Student: A histidine on one of the target's helices sits in the middle of this binding site. The target is a TonB-dependent receptor from Alphaproteobacteria, possibly just one domain of it, and the binder is a nanobody.

Target: MRASSTDPLSQFTVDVVFFSGTEQFATETYQVSATTWYMAEQQALHMSVGSAYDNSRIPDLSRTANVRAA

Starting nanobody: EVQLVESGGGLVQAGGSLRLSCAASGFTVSSYSMGWYRQAPGKQRVVVASIFTNGNTFYPDSVKGRFTISRDNAKNTVYLQMNSLKPEDTAVYYCAKVDTRGGFRISHWGQGTQVTVSS

In silico complex, binder last:
Amino acid sequence: MRASSTDPLSQFTVDVVFFSGTEQFATETYQVSATTWYMAEQQALHMSVGSAYDNSRIPDLSRTANVRAA
Amino acid sequence: EVQLVESGGGLVQAGGSLRLSCAASGFTVSSYSMGWYRQAPGKQRVVVASIFTNGNTFYPDSVKGRFTISRDNAKNTVYLQMNSLKPEDTAVYYCAKVDTRGGFRISHWGQGTQVTVSS
Repeated sequence: MRASSTDPLSQFTVDVVFFSGTEQFATETYQVSATTWYMAEQQALHMSVGSAYDNSRIPDLSRTANVRAA
Repeated sequence: EVQLVESGGGLVQAGGSLRLSCAASGFTVSSYSMGWYRQAPGKQRVVVASIFTNGNTFYPDSVKGRFTISRDNAKNTVYLQMNSLKPEDTAVYYCAKVDTRGGFRISHWGQGTQVTVSS
């Protein structure tokens, strides 16, 4: 996935789902400008590190991202 | 054993530049997504730059055009070049290694390096 710096940006709605181990406990939704859906997911994942749900007291914390269908 | 050691922080006047280094051991930096994050007192840790395994990068609008993430595979080191620094860039800056097996997580954080930008 190699987007040129001149490629147009699109708007994506990205759901980031937080897990403790295998248990989903929260979802945050991001509006992201990116060249591709893959880049939008990656950007949202990195942005989610600032979330209130990214809490060191939550055991085995992880997350996944999914771009919503337009 | 994975280690991330940040260096290069310090006191700088507004408009100045700094280059942060993140020396990594125990893994190959080009095999993982890596990021620079910052945390100001009383605030949450937020991303300021990411570099993905494919070499693409991400910057939030607040630093885009001023900050550049890069990596040097021969030195196994990730850099953050910070230009046109502003007082609001004052924070502890952390290097992070991303693990995507079983979902996205930050597998390791560095100790942090303080950047202070005076007006």

Numbering each chain sequentially, without an antibody scheme, how does the nanobody meet that histidine?

Tutor: All the structures and binding effects here are computed predictions, not measurements. The histidine, target H46, hydrogen-bonds with binder S33 in CDR1, Y37 in the framework and S50 in CDR2. Binder F52, N56 and F58 cover the helix around target M39, Q42 and Q43. In CDR3, F104 lies between the helix and a target strand, and R105 forms a salt bridge with target D60.

Student: Take V98I, F104W and S107T in the binder's CDR3. V98 grazes target H46, and S107 has no steady contact. F104 rests against target L45, H46, V49 and R63, with a backbone-to-backbone hydrogen bond to R63. Is this mutant predicted to be a stronger binder?

Tutor: Yes, stronger, so it becomes the reference, the design on which further mutations are made. W104 keeps the same partners, I98 still grazes H46, and T107 makes no steady contact. Binder S33 loses its bond to H46, and F58 leaves target M47. The larger tryptophan ring may fill its space better, though this mutant alone can't assign credit.

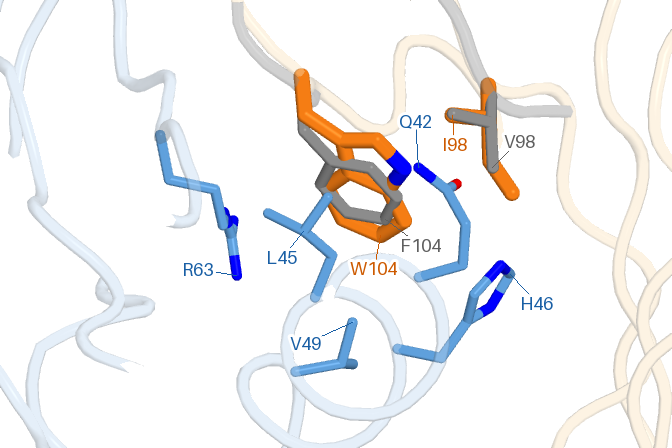
F104W and V98I are shown with old side chains in gray and new ones in orange, beside target Q42, L45, H46, V49 and R63 in blue. Here and below, any dashes link polar atoms that lie close in one sampled model; the discussion ignores those that don't recur across predictions.

Student: Binder F58 lies against target Q43, and W104 spans helix and strand. If F58Y and W104F were made, would you expect a stronger or weaker binder?

Tutor: Weaker, so the reference stays. No reliable pose emerges, leaving no contacts to show which mutation is responsible.

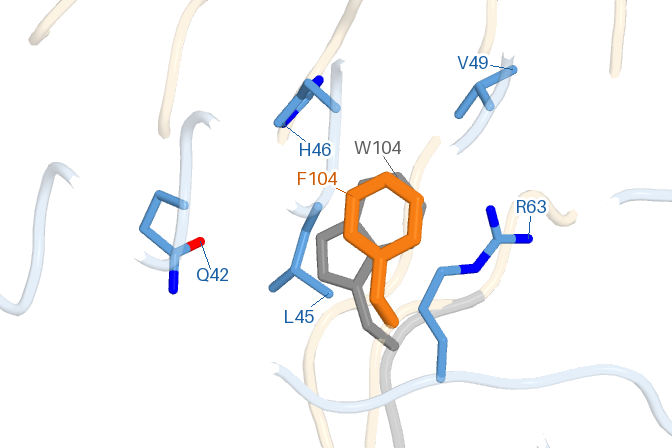
W104F is shown with target Q42, L45, H46, V49 and R63.

Student: Binder T53 in CDR2 has no steady contact, while I106 and W104 both touch target V49. Might T53S, W104F and I106V make this a weaker binder?

Tutor: Yes, weaker in the prediction, and none is kept. S53 stays out of contact, and F104 and V106 keep their predecessors' partners. Smaller side chains may cover those partners less fully.

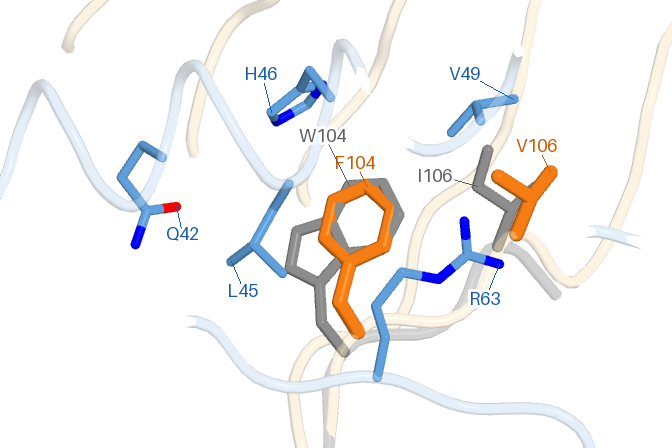
W104F and I106V appear beside target L45, H46, V49 and R63.

Student: Is W104Y alone, replacing the ring against target L45, H46, V49 and R63, predicted to bind more strongly?

Tutor: No, far more weakly, and W104 stays. The mutant can't be placed with confidence. Tyrosine is smaller, and its hydroxyl may be poorly accommodated near the nonpolar L45 and V49.

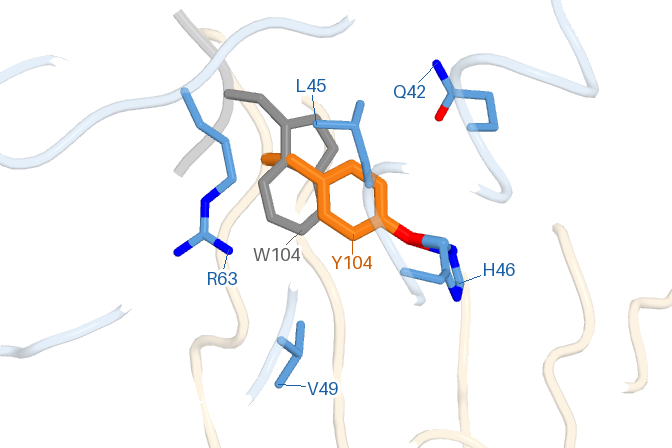
W104Y is shown among target Q42, L45, H46, V49 and R63.

Student: Binder G102 in CDR3 only brushes target S62. If G102I were made, would you call the result stronger or weaker?

Tutor: Neither; predicted binding is comparable, so it isn't kept. Binder F58 gains contact with target H46, but I102 still only brushes S62, so its bulk apparently finds little to bury.

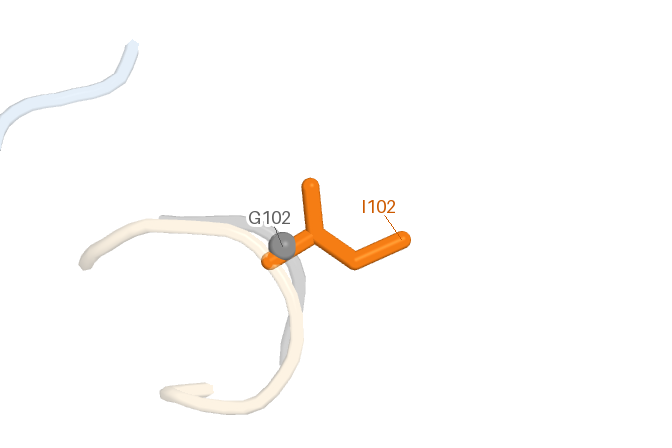
G102I is shown with no target residue near enough to draw.

Student: I was wondering whether W104F by itself, at that position between target helix and strand, weakens binding.

Tutor: Yes, it's a weaker binder as modelled, and it's dropped. F104 keeps the same partners and backbone bond, while binder R105 stops resting on target S62. This isolates tryptophan's advantage, which probably comes from its broader ring surface.

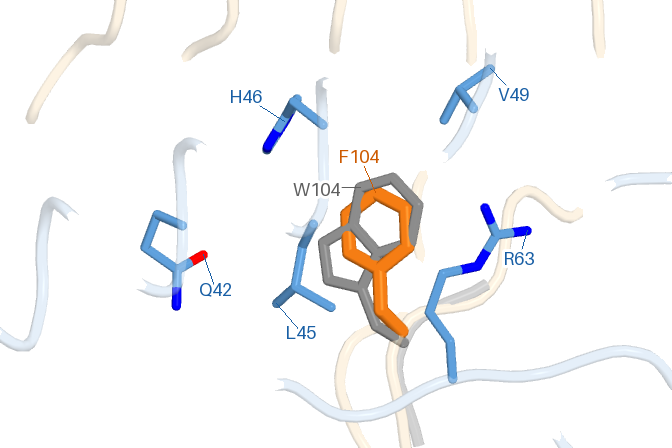
W104F appears against target L45, H46, V49 and R63.

Student: Back at binder G102, with its glancing contact to target S62, is the G102A mutant a stronger binder?

Tutor: Yes, it's predicted to be stronger, and A102 joins the reference. It too just brushes S62, so contacts don't explain the gain. Alanine may restrain a flexible loop, a benefit that isoleucine's branched bulk could offset.

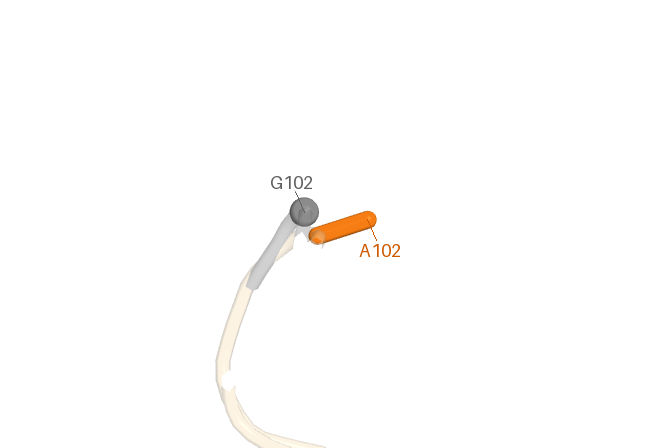
G102A is shown with no target residue within drawing range.

Student: Binder M34 in CDR1 has no steady contact with the target. With M34N, would you expect stronger or weaker binding?

Tutor: Stronger, and N34 is carried forward. It only skims target H46, but binder S33 regains its hydrogen bond to H46, F52 reaches target Q43, and N54 settles against target Y38. The effect looks indirect, perhaps a shift in how CDR1 and CDR2 sit.

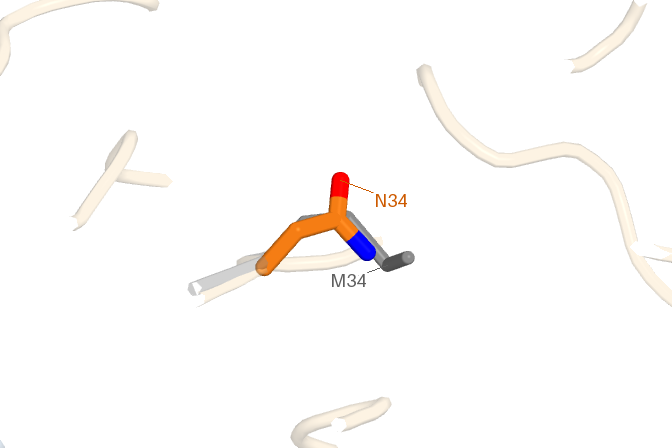
M34N is shown without target residues, none being close enough.

Student: In this reference, W104 still meets target L45, H46, V49 and R63. Can you tell me whether W104F makes it a weaker binder?

Tutor: Yes, computed binding is weaker, so tryptophan stays. Phenylalanine reaches all the same residues, which suggests that how fully they're covered matters.

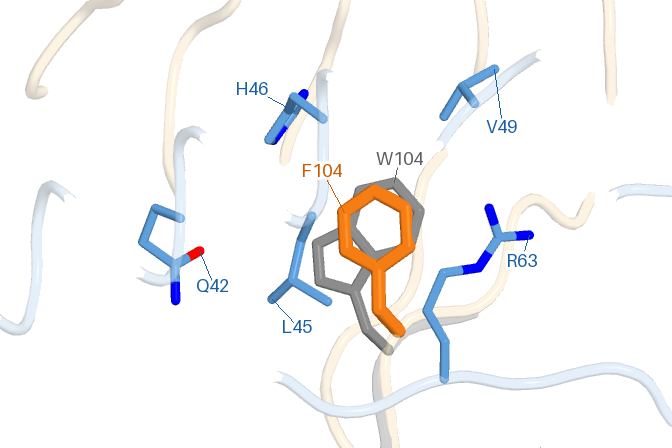
W104F is drawn with target Q42, L45, H46, V49 and R63.

Student: In CDR2, S50 sits against target H46, and F52 against target M39, Q42, Q43 and H46. Is the mutant with S50I and F52L a stronger binder?

Tutor: No, it's predicted to be far weaker, with no dependable pose, and the reference holds. Isoleucine may crowd the histidine, and leucine lacks a flat ring to lay along the helix, but the effects can't be separated.

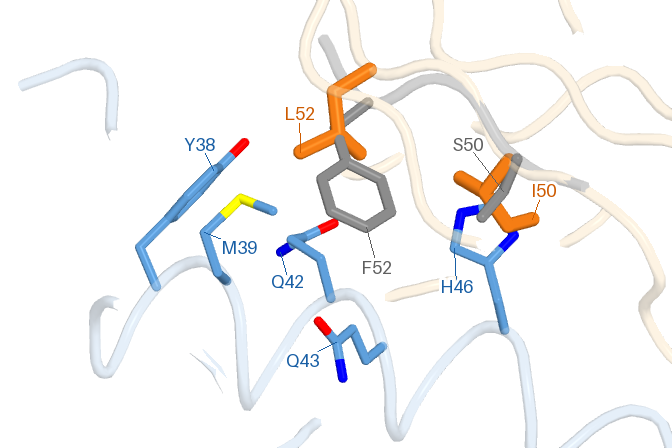
F52L and S50I are laid onto the earlier design's pose, beside target Y38, M39, Q42, Q43 and H46.

Student: If only that ring along the target helix were replaced, by F52T, would you call the result stronger or weaker?

Tutor: Weaker, by prediction, so F52 stays. T52 merely grazes target Y38 and Q42. Binder S33 loses its bond to H46, and N54 comes off Y38. Threonine seems too short to cover the helix and keep its neighbours seated.

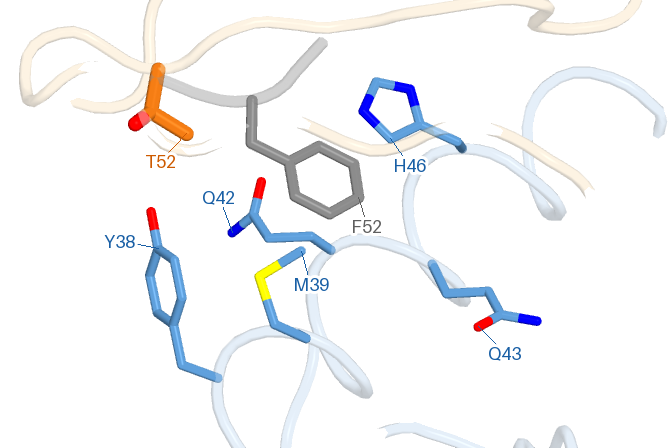
F52T appears with target Y38, M39, Q42, Q43 and H46.

Student: Binder A102 now has no steady contact, and I106 leans on target V49. I wonder whether A102K with I106V makes a weaker binder.

Tutor: Not weaker; the prediction is stronger, in fact, and both enter the reference. K102 only brushes target S62, and V106 scarcely reaches V49. These contacts don't explain the gain, and neither mutation can take sole credit.

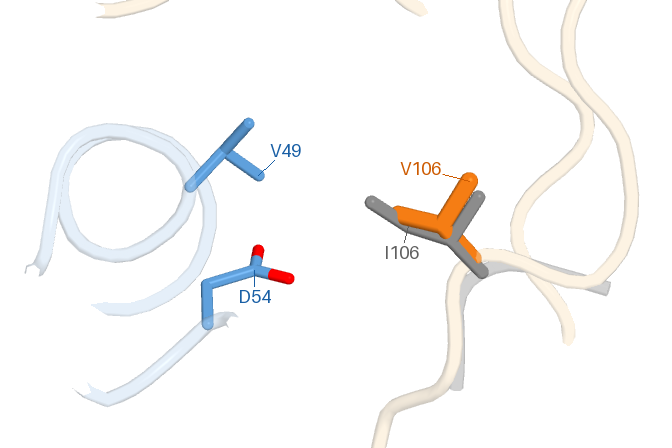
I106V is shown near target V49 and D54.

Student: With those nearby changes, W104 retains its contacts on the target helix and R63. Is the W104F mutant a stronger binder here?

Tutor: No, it's modelled as weaker and isn't kept. F104 has the same partners, and binder V106 now presses on target V49, which apparently doesn't make up for the smaller ring.

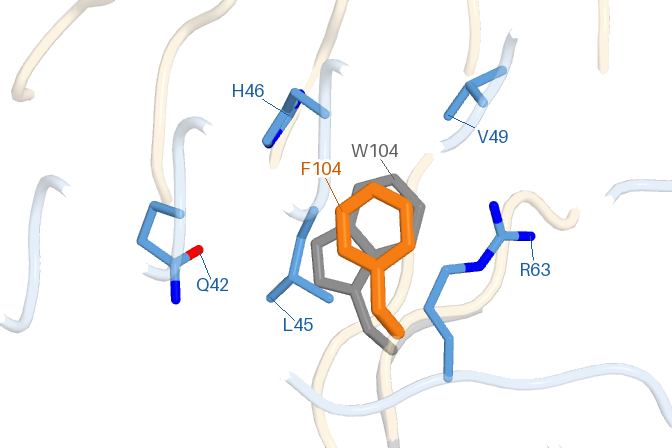
W104F is seen beside target L45, H46, V49 and R63.

Student: Binder S33 hydrogen-bonds to target H46, and G103 skims target R63 and T64. Binder R105 pairs with target D60, bonds to the L61 backbone and rests on S62. If S33G, G103E and R105Y were made, would you expect stronger or weaker binding?

Tutor: Far weaker, with no trustworthy pose, so all are discarded. The mutations remove a hydroxyl that bonds to H46 and the positive charge facing D60, while adding a negative charge that D60 might repel. Any of these could contribute.

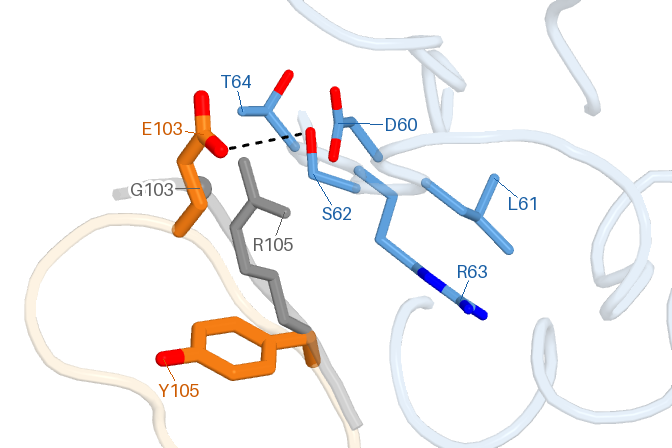
R105Y and G103E are shown along target D60, L61, S62, R63 and T64.

Student: Binder F52 covers the helix from target M39 to H46, and R105 holds that salt bridge. Might F52I with R105N weaken binding?

Tutor: Yes, predicted binding is weaker, and the reference stands. I52 lies against target Y38 instead. N105 keeps the L61 backbone bond but loses D60, and both it and binder W104 gain hydrogen bonds to target R63. Binder S33, V47 and N54 lose their respective links to target H46, M47 and Y38. The new bonds seem not to repay the lost packing and charge pairing.

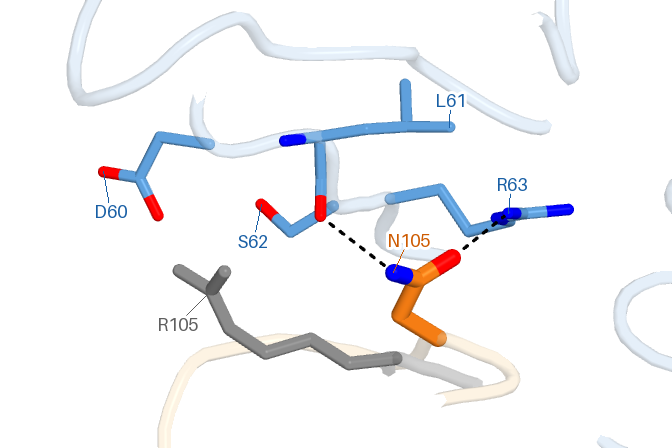
R105N appears with target D60, L61, S62 and R63.

Student: W104Q puts an amide where the ring meets target L45, H46, V49 and R63. Is that mutant a stronger binder?

Tutor: No, it's computed to be far weaker and is set aside. Its pose is uncertain, but flexible, polar glutamine is probably a poor substitute for a broad ring on this partly nonpolar patch.

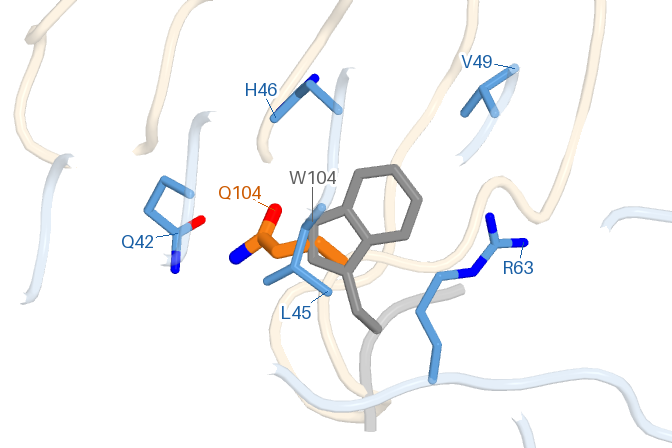
W104Q is laid onto the earlier design's pose, with target L45, H46, V49 and R63.

Student: Binder S50 touches and hydrogen-bonds to target H46, N56 rests on target M39, and W104 bridges helix and strand. With S50L, N56I and W104S, would you call the result stronger or weaker?

Tutor: Far weaker in the prediction, with no convincing pose, so none is kept. Leucine can't make serine's side-chain hydrogen bond, and losing the ring at 104 plausibly hurts, as the single mutants there suggest. Each mutation's share is unknown.

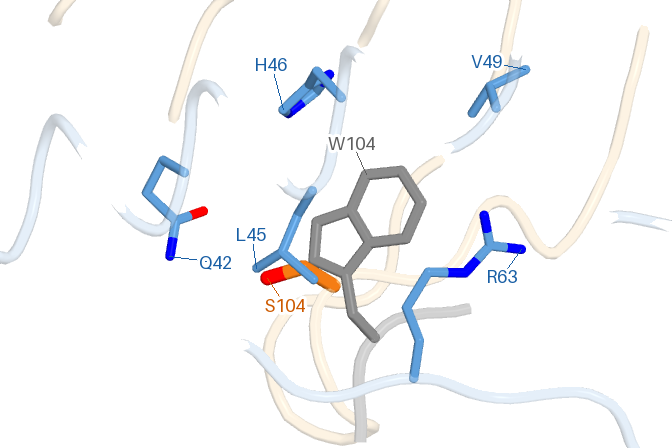
W104S is laid onto the earlier design's pose, near target L45, H46, V49 and R63.

Student: Which design comes out best overall?

Tutor: The reference carrying M34N, V98I, G102K, F104W, I106V and S107T. It's predicted to bind far more strongly than the start, with a confidently modelled interface.

Final nanobody: EVQLVESGGGLVQAGGSLRLSCAASGFTVSSYSNGWYRQAPGKQRVVVASIFTNGNTFYPDSVKGRFTISRDNAKNTVYLQMNSLKPEDTAVYYCAKIDTRKGWRVTHWGQGTQVTVSS

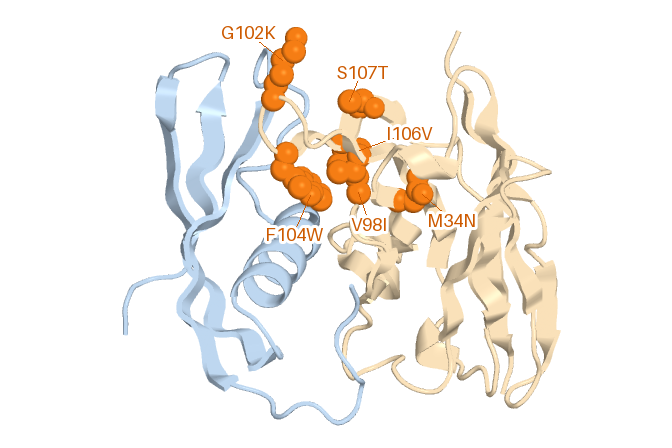
The whole final complex shows the target in pale blue and the binder in pale orange, with side chains that differ from the start as orange spheres.

Student: So what does this target want from a binder?

Tutor: The predictions most clearly favor tryptophan at binder position 104, covering target L45, H46 and V49 while its backbone pairs with R63. They also favor phenylalanine at 52 along the helix. Around target H46, the best design keeps hydroxyls at binder S33, Y37 and S50, and it sets R105 opposite target D60, though 33, 50 and 105 change only alongside other positions and Y37 is untested. Positions with little direct contact matter too: asparagine is favored over methionine at 34, and alanine over glycine at 102, where lysine paired with V106 does better still.

The predictions argue against smaller or more polar side chains at 104 and against losing the ring at 52. Less certainly, they discourage bulky nonpolar residues at 50 and giving up the positive charge at 105.